# Designing an antibody Fv against a DUF2769 domain-containing protein

Target, a DUF2769 domain-containing protein: MPKPVPDTEESMNVCRRFCGPCPSFKPNKLNEFDPHALFCARGKTQKPMSEVEDHGCNCFGCDLFSQYELEGGYFCFYGIEGKK

Starting Fv, with heavy (HC) and light (LC) chains each numbered sequentially: VH: QVQLTESGPGLVAPSQSLSITCTVSGFSVSDKFLHWVRQPPGKGLEWLVVILPDDRARYNSALKSRLSISKDNSKSQVFLKMNSLQTDDTAMYYCARLGSRNYWGQGTTLTVSS VL: DIELTQSPATLSVTPGDSVSLSCRASQSVMHALHWYQQKSHESPRLLIKYASKLESGIPSRFSGSGSGTDFTLSINSVETEDFGMYFCQQRATAQSTFGGGTKLEIK

Predicted complex (target, then binder):
Amino acid sequence: MPKPVPDTEESMNVCRRFCGPCPSFKPNKLNEFDPHALFCARGKTQKPMSEVEDHGCNCFGCDLFSQYELEGGYFCFYGIEGKK
Amino acid sequence: QVQLTESGPGLVAPSQSLSITCTVSGFSVSDKFLHWVRQPPGKGLEWLVVILPDDRARYNSALKSRLSISKDNSKSQVFLKMNSLQTDDTAMYYCARLGSRNYWGQGTTLTVSS
Amino acid sequence: DIELTQSPATLSVTPGDSVSLSCRASQSVMHALHWYQQKSHESPRLLIKYASKLESGIPSRFSGSGSGTDFTLSINSVETEDFGMYFCQQRATAQSTFGGGTKLEIK
């Protein structure tokens, strides 16, 4: 059962290690759009999806993914697990 | 409860195209990642493709020139298409939702034969 | 693509034996390596997730270890219901792959 990822500095430290080098993060300049990072806890990028290119995803190997039993991935595209 | 059910033509001649359907219940196809995986008789599992919630897809690189995937959210269906079938495409074809919990269909057999 | 190589291809054992199955990845998959059992005419059954986490309902005689590129599934004291095929799967990326399998059969 997926669990909500807390929006904390601890979660953000993990995110810096796994989302920062994510192949879709820098090429899409996702740091420049709300919520800027930690999308699995904060929601999807506010960058229009028509402008977002899929270069791959590191979410599946992220410590937060296994810790919170996430199922999806690509949280920068789709936001918090289970939300629309 | 989550269910996935595959359906397809069963028998197809070489050089023709495959179209198989995964019908799901218990979740929305717009909310989850859905995979196709095949297994030739007596052999191992071969991952084919995943369709993302917004219809983007990522393919097995060896097969991507022959594969396409799409879905119809209103019918709760995902479609796999494969062109230029050959006899070695004979296999059981599964659709699956893979995550912290896995859900597999029972599979549908495709035989490619004259 | 990330390749997974399983060895041995076949293990023939007597019930009660303890065995280890190997899975090697062509590049690091961190801990995103999962193990499945498949019996004849059935869909694969998840045994171990994230290299070492036992799936709910799976007997404790199954265990997994490893990280990076080298992974092991261990079965302590094989029971008759354990015979069948075993596959590893990586899901470190959206583009998943499976190993070729190890057949566990009765001697």
């Amino acid at each position: 059962m997926p669990k909500p990822v807390p929006d904390t500095e601890e979660s953000m430290n993990v995110c810096r290690r796994f989302c920062g080098p994510c192949p879709s993060f820098k090429p899409n300049k996702l740091n420049e759009f709300d919520p800027h990072a930690l999308f699995c806890a904060r929601g999807k990028t506010q960058k229009p999806m028509s402008e977002v290119e899929d270069h791959g995803c590191n979410c599946f190997g992220c410590d937060l993914f296994s810790q919170y039993e996430l199922e999806g991935g690509y949280f920068c595209f789709y936001g918090i697990e289970g939300k629309k | 409860q989550v269910q996935l059910t595959e359906s397809g033509p069963g028998l197809v001649a070489p050089s023709q195209s495959l179209s198989i359907t995964c019908t799901v219940s218990g979740f929305s196809v717009s909310d989850k990642f859905l995979h196709w995986v095949r297994q030739p008789p007596g052999k191992g599992l071969e991952w084919l493709v995943v369709i993302l919630p917004d219809d983007r897809a990522r393919y097995n690189s060896a097969l991507k020139s022959r594969l396409s995937i799409s879905k119809d959210n209103s019918k709760s269906q995902v479609f796999l298409k494969m062109n230029s079938l050959q006899t070695d495409d004979t296999a059981m074809y599964y659709c699956a939702r893979l995550g912290s919990r896995n859900y597999w269909g029972q599979g549908t057999t495709l035989t490619v034969s004259s | 693509d990330i390749e997974l190589t399983q060895s041995p291809a076949t293990l023939s054992v007597t019930p009660g034996d303890s065995v280890s199955l190997s899975c090697r990845a062509s590049q690091s998959v961190m801990h995103a390596l999962h193990w499945y059992q498949q019996k004849s005419h059935e869909s694969p059954r998840l045994l171990i997730k994230y290299a070492s986490k036992l799936e709910s309902g799976i007997p404790s005689r199954f265990s997994g270890s490893g990280s990076g590129t080298d992974f092991t599934l261990s079965i302590n004291s094989v029971e008759t219901e354990d015979f069948g095929m075993y596959f590893c799967q990586q899901r470190a990326t959206a583009q998943s792959t499976f190993g070729g399998g190890t057949k566990l059969e009765i001697k």

All structures and binding outcomes here are computed predictions, with no measurements behind them.

## HC L98N with LC M30L, A92R and T93R

LC M30 rests against target G61, while HC L98 grazes target E71, and LC A92 and T93 graze target F60. What happens when all four change?

The candidate is a far poorer predicted binder, so the starting design remains the current lead. No reliable pose emerges, leaving no contacts to explain the loss.

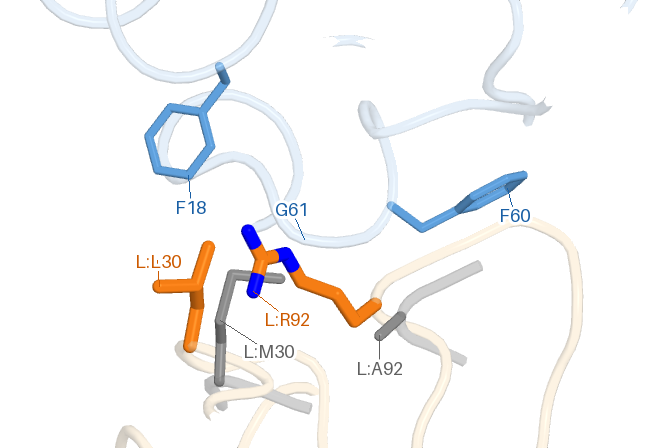
LC A92R and M30L near target F18, F60 and G61, with old side chains gray, new ones orange and target residues blue. Here and below, any dashes link polar atoms that lie close in one sampled model; the text counts only contacts that most of the models share.

## HC V29I and L52F with LC R91F

HC V29 makes no steady contact, HC L52 lies against target Y74 and Y78, and LC R91 brushes target F60. How do an isoleucine and two phenylalanines fare?

Computed binding goes up, and all three substitutions carry forward. HC F52 keeps both tyrosine contacts, LC F91 presses against target F60, and HC S100 and R101 gain backbone hydrogen bonds to target E71. Rings plausibly suit these aromatic patches, though no substitution is tested alone.

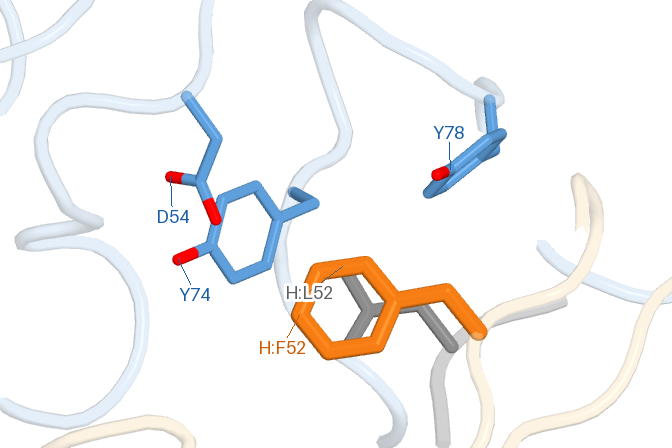
HC L52F near target D54, Y74 and Y78.

## HC R97S with LC F91M and T93S

HC R97 forms salt bridges with target E71 and E81. LC F91 leans on target F60, which LC T93 only skims. What do two serines and a methionine do?

The modelled interaction gets weaker. HC S97 has no steady contact, and LC M91 hardly reaches target F60. Lost charge pairing and looser packing may both contribute.

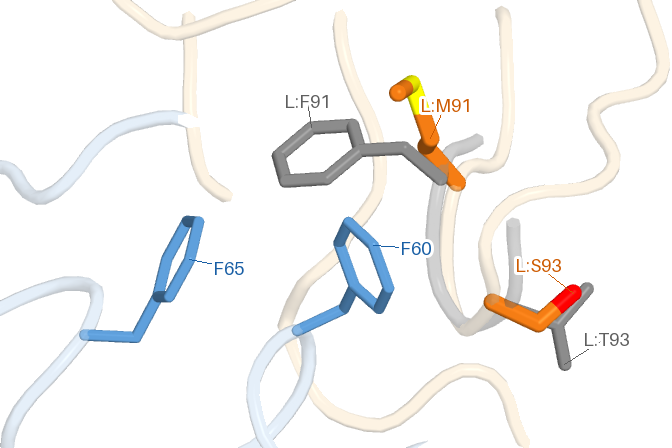
LC F91M and T93S near target F60 and F65.

## HC D31S and F52I with LC Y50Q and F91T

HC D31 hydrogen-bonds to the backbone of target G82, and HC F52 meets target Y74 and Y78. LC Y50 contacts target F65, S66, E69 and L70, and LC F91 meets target F60. What follows from replacing them together?

By the model, this candidate is much less likely to bind. Its placement is uncertain, but removing three interface rings probably costs considerable packing.

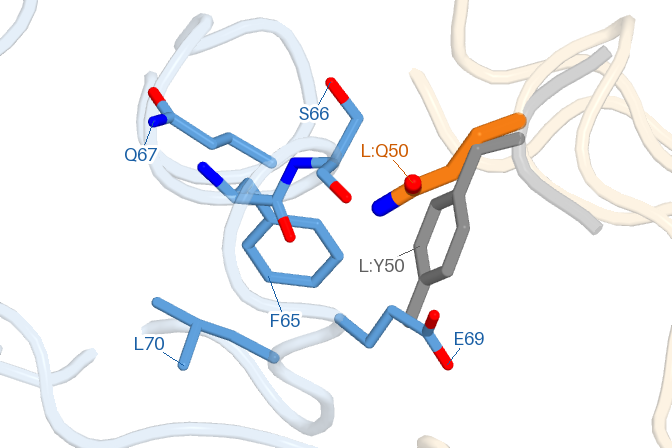
LC Y50Q, laid onto the earlier design's pose, near target F65, S66, Q67, E69 and L70.

## HC R56L with LC T93D

HC R56, in CDR-H2, lies on target F77 and hydrogen-bonds to the backbone of target M49 and V52. LC T93 grazes target F60. How do leucine and aspartate compare?

Computed binding goes down sharply. HC L56 holds no steady contact, while LC D93 only brushes target G56, C57, F60 and Y74. One likely cause is that leucine's side chain cannot donate hydrogen bonds to backbone carbonyls.

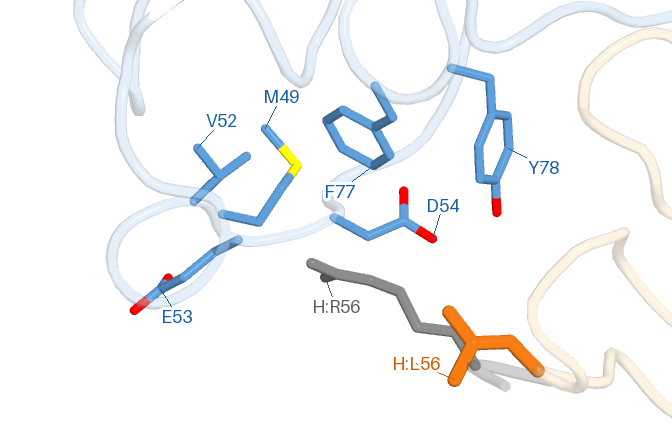
HC R56L near target M49, V52 and F77.

## HC F33A and R56K

HC F33, in CDR-H1, covers target G72, Y74 and Y78, while HC R56 holds target M49, V52 and F77. What if they become alanine and lysine?

The result is a much poorer predicted binder with no dependable pose. Alanine removes the ring, and lysine keeps the charge without arginine's flat array of hydrogen-bond donors. Either could be responsible.

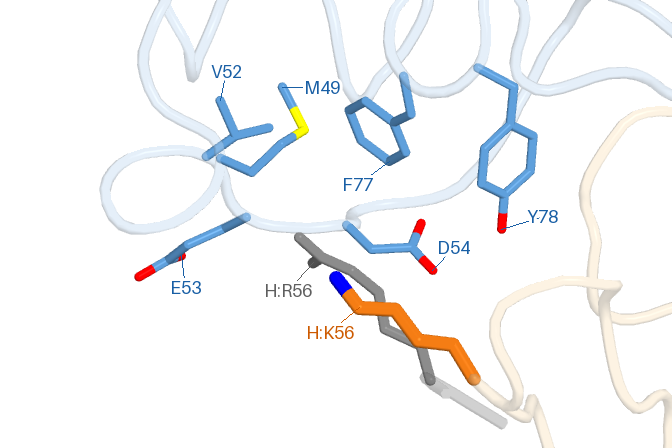
HC R56K near target M49, V52 and F77.

## LC A32H and F91R

LC A32 and F91 both sit against target F60. How does that patch take to histidine and arginine?

The modelled interaction weakens, even though LC H32 adds hydrogen bonds to the backbone of target F60 and G61. LC R91 scarcely touches target F60, and HC S100 and R101 lose their backbone bonds to target E71. The new polar contacts apparently cannot offset these losses.

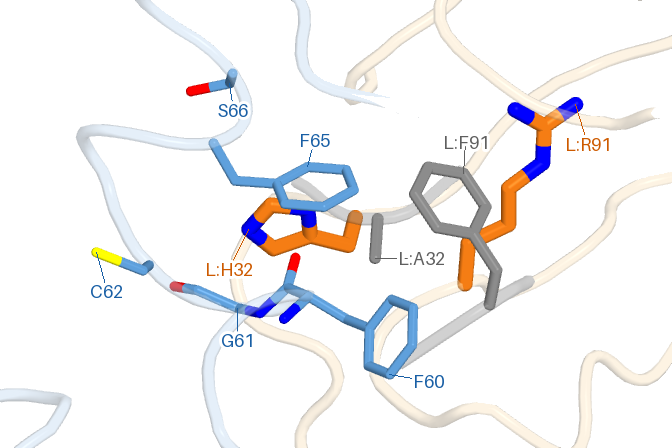
LC A32H and F91R near target F60, G61 and F65.

## HC D54E and R58M with LC F91M

HC D54 hydrogen-bonds to target Y78, HC R58 pairs with the target's own D54, and LC F91 rests on target F60. What comes of a longer acid and two methionines?

Binding becomes far less likely, by the model, and no trustworthy pose is found. Methionine cannot form the salt bridge to target D54, which may be part of the cause.

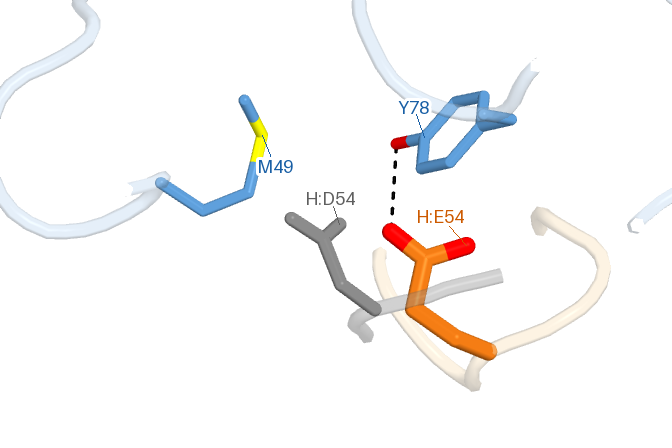
HC D54E near target M49 and Y78.

## HC R97L with LC A32S, K49L and Y50K

HC R97 pairs with target E71 and E81, and the framework residue LC K49 with target E69. LC A32 touches target F60, while LC Y50 lies along target F65, S66 and E69. How does this set of substitutions fare?

Computed binding goes down. Neither leucine keeps a steady contact, and LC S32 and K50 only skim the surface. Losing salt bridges to three glutamates is a plausible reason, alongside reduced packing.

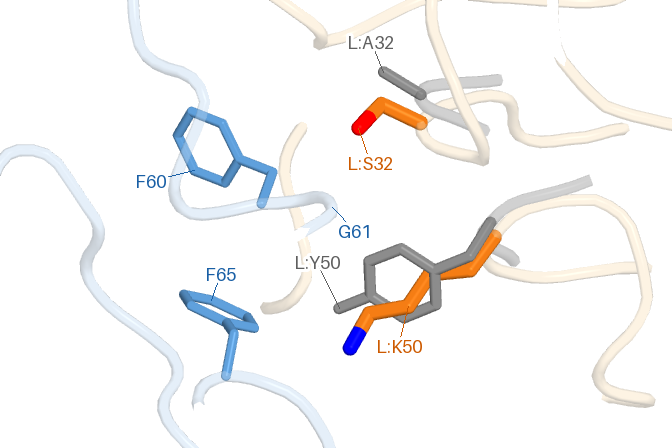
LC Y50K and A32S near target F60, G61 and F65, with the old binder laid onto the new pose.

## HC D54S and G99A

HC D54 touches and hydrogen-bonds to target Y78, and HC G99, in CDR-H3, grazes target E71. What do serine and alanine change?

The modelled interaction gets much weaker. The local contacts do not explain it, since HC S54 keeps the hydrogen bond and HC A99 settles against target E71. However, HC R56 loses target M49 and F77, so the aspartate may help position that arginine, or the glycine may permit a needed loop shape.

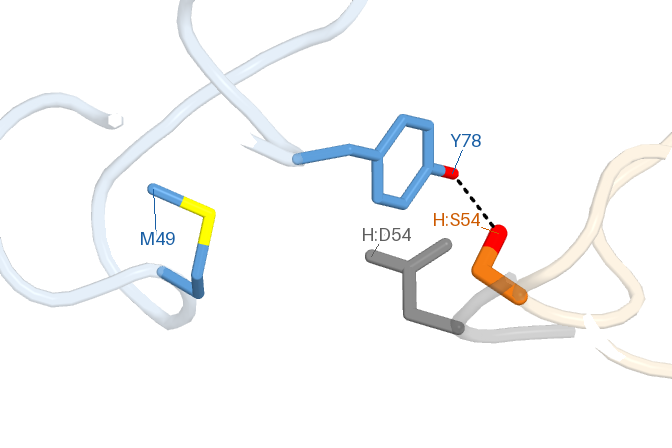
HC D54S near target M49 and Y78.

## LC A92I and Q95E

In CDR-L3, LC A92 lightly touches target C57 and F60, while LC Q95 has no steady contact. What happens with isoleucine and glutamate?

This candidate is a better predicted binder and becomes the current lead. LC I92 adds a glancing contact with target G61, LC E95 still has no steady partner, and LC M30 now reaches target F18. These small shifts do not clearly explain the gain.

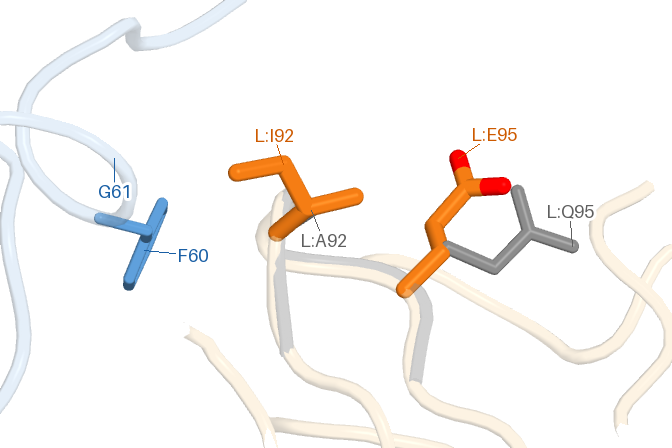
LC A92I and Q95E near target F60 and G61.

## HC R97S and G99R

HC R97 bridges target E71 and E81, and HC G99 brushes target E71. What if the arginine moves two places along CDR-H3?

The candidate is less likely to bind, by the model. HC S97 loses both bridges, and HC R99 lies against target F60 instead of restoring them. The charge seems useful only where it can reach the acids.

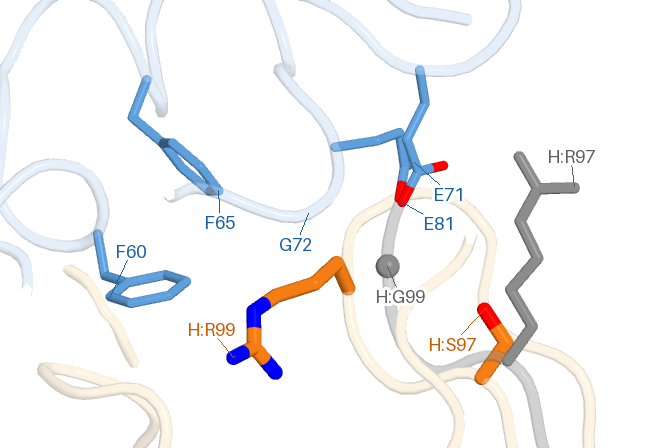
HC G99R and R97S near target F60, E71 and E81.

## HC R58T and R97A with LC F91H and I92R

HC R58 pairs with target D54, and HC R97 with target E71 and E81. LC F91 presses on target F60, which LC I92 grazes. Where do these four substitutions take the design?

Computed binding drops steeply. HC T58 and A97 lose their salt bridges, although HC R101 gains one to target E71. LC H91 and R92 keep much the same contacts as before, so the missing charge pairs are the likelier cause.

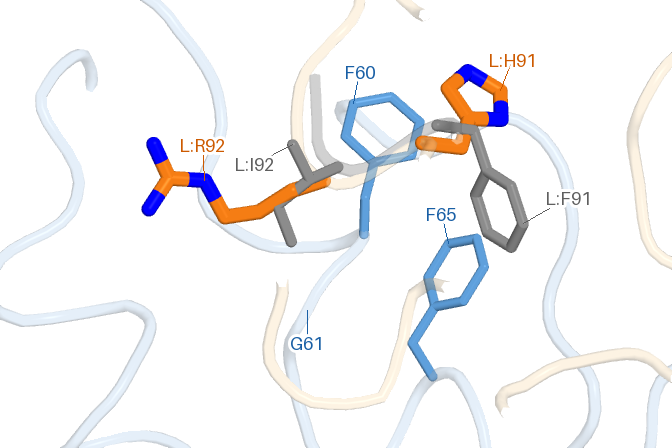
LC I92R and F91H near target F60, G61 and F65.

## HC R58K with LC M30R, H31K and E55Q

HC R58 pairs with target D54, and LC M30, in CDR-L1, rests on target F18 and G61. LC H31 and E55 have no steady contacts. How does a more positive set perform?

The modelled interaction gets stronger, and all four substitutions join the current lead. HC K58 keeps its salt bridge. LC R30 retains the packing while adding a hydrogen bond to the backbone of target G61 and a salt bridge to target D63. HC R101 also pairs with target E71 and E81. A closer charge match to this acidic surface probably helps, though the credit cannot be divided.

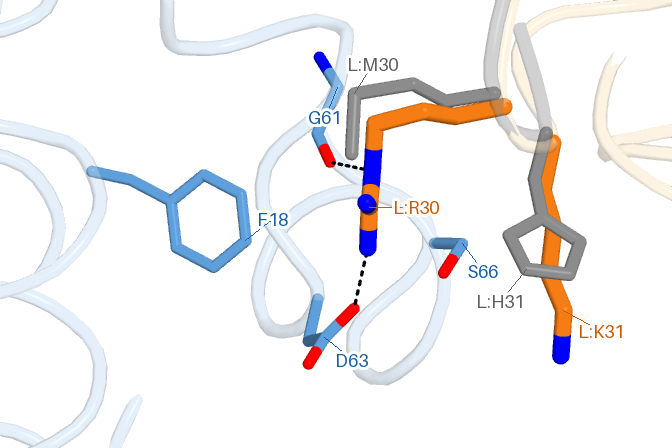
LC M30R and H31K near target F18, G61, D63 and S66.

## HC D31F, F33E, R56L and S100E

HC D31 skims target E81 and G82, and HC F33 covers target G72, Y74 and Y78. HC R56 holds target M49, V52 and F77, while HC S100 contacts target M1, P2, E69 and E71. What does changing all three heavy-chain loops do?

It yields a far poorer predicted binder with no reliable pose. The new glutamates may be repelled by the target's acids, and the loss of HC F33 and R56 could add to the cost.

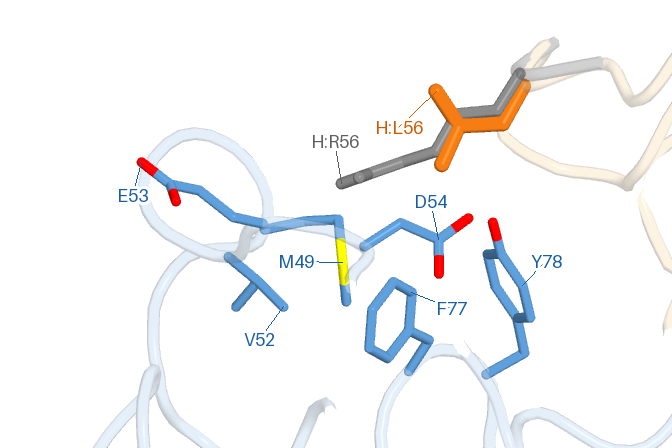
HC R56L, laid onto the earlier design's pose, near target M49, V52 and F77.

## HC P53S and K58N with LC A94G

HC P53 sits against target Y78, HC K58 pairs with target D54, and LC A94 grazes target F60 and Y74. How do serine, asparagine and glycine compare?

By the model, binding is much less likely. Without a dependable pose the cause is uncertain, but a lost charge pair and more flexible loops are both plausible.

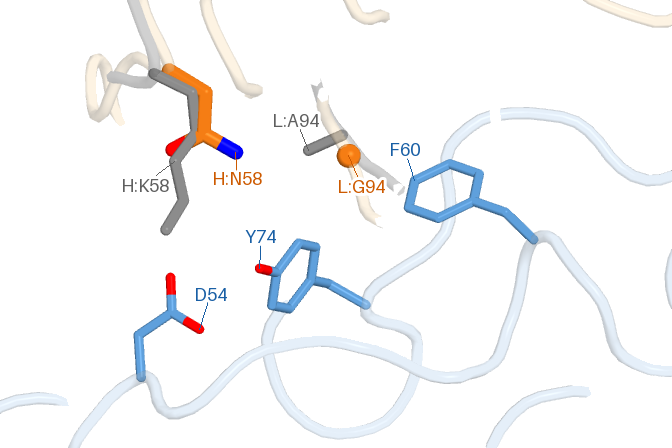
HC K58N and LC A94G near target D54, F60 and Y74.

## HC F52L with LC R30F

HC F52 meets target Y74 and Y78, while LC R30 engages target F18, G61 and D63. What if one site gives up a ring and the other gains one?

Computed binding goes down. HC L52 still touches both tyrosines, but LC F30 keeps only the packing against target G61. The arginine's lost contacts offer the clearest explanation, though the leucine may contribute.

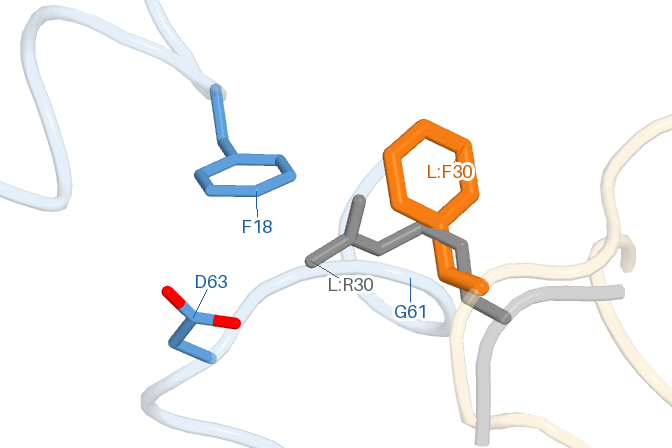
LC R30F near target F18, G61 and D63.

## HC R101Y with LC R30N and A94L

HC R101 forms salt bridges with target E71 and E81, LC R30 forms one with target D63, and LC A94 brushes target F60 and Y74. What do tyrosine, asparagine and leucine bring?

This is a poorer predicted binder. HC Y101 still contacts target P2 and E71, and LC N30 still bonds to target G61, but their salt bridges are gone. LC L94 fits more closely against target F60 and Y74, apparently without making up the difference.

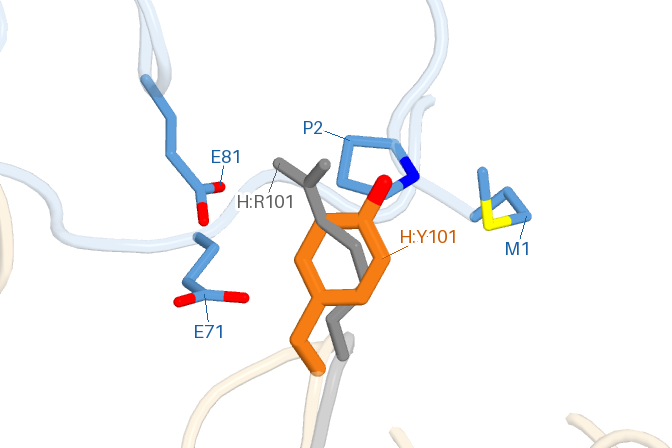
HC R101Y near target M1, P2, E71 and E81.

## The final design and what the predictions favor

The best design carries HC V29I, L52F and R58K with LC M30R, H31K, E55Q, R91F, A92I and Q95E. It is a far better predicted binder than the start, and its interface is modelled with confidence.

Final sequence: VH: QVQLTESGPGLVAPSQSLSITCTVSGFSISDKFLHWVRQPPGKGLEWLVVIFPDDRAKYNSALKSRLSISKDNSKSQVFLKMNSLQTDDTAMYYCARLGSRNYWGQGTTLTVSS VL: DIELTQSPATLSVTPGDSVSLSCRASQSVRKALHWYQQKSHESPRLLIKYASKLQSGIPSRFSGSGSGTDFTLSINSVETEDFGMYFCQQFITAESTFGGGTKLEIK

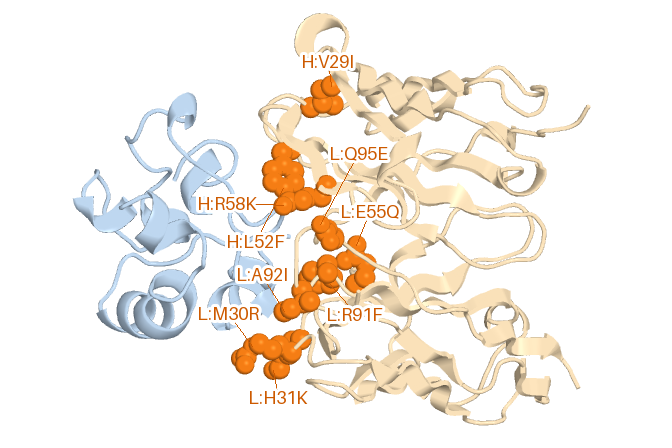
The whole final complex, with the target pale blue, the binder pale orange and side chains that differ from the start as orange spheres.

Because every candidate combines substitutions, the preferences at single positions are inferences. The predictions favor positive side chains placed beside the target's acids: HC R97 and R101 at target E71 and E81, LC R30 at target D63, LC K49 and K53 at target E69, and lysine or arginine at HC 58 for target D54.

They also favor rings against the target's aromatic patches, with HC F33 and F52 on target Y74 and Y78, LC F91 on target F60, and LC Y50 on target F65. In CDR-H2, they favor keeping HC P53 and D54 against target Y78, and HC R56 for its hydrogen bonds to the target backbone.

The changes to avoid, by the model, are neutralizing the salt bridges, removing the rings, replacing HC R56, and placing arginine against target F60, where it finds no acidic partner.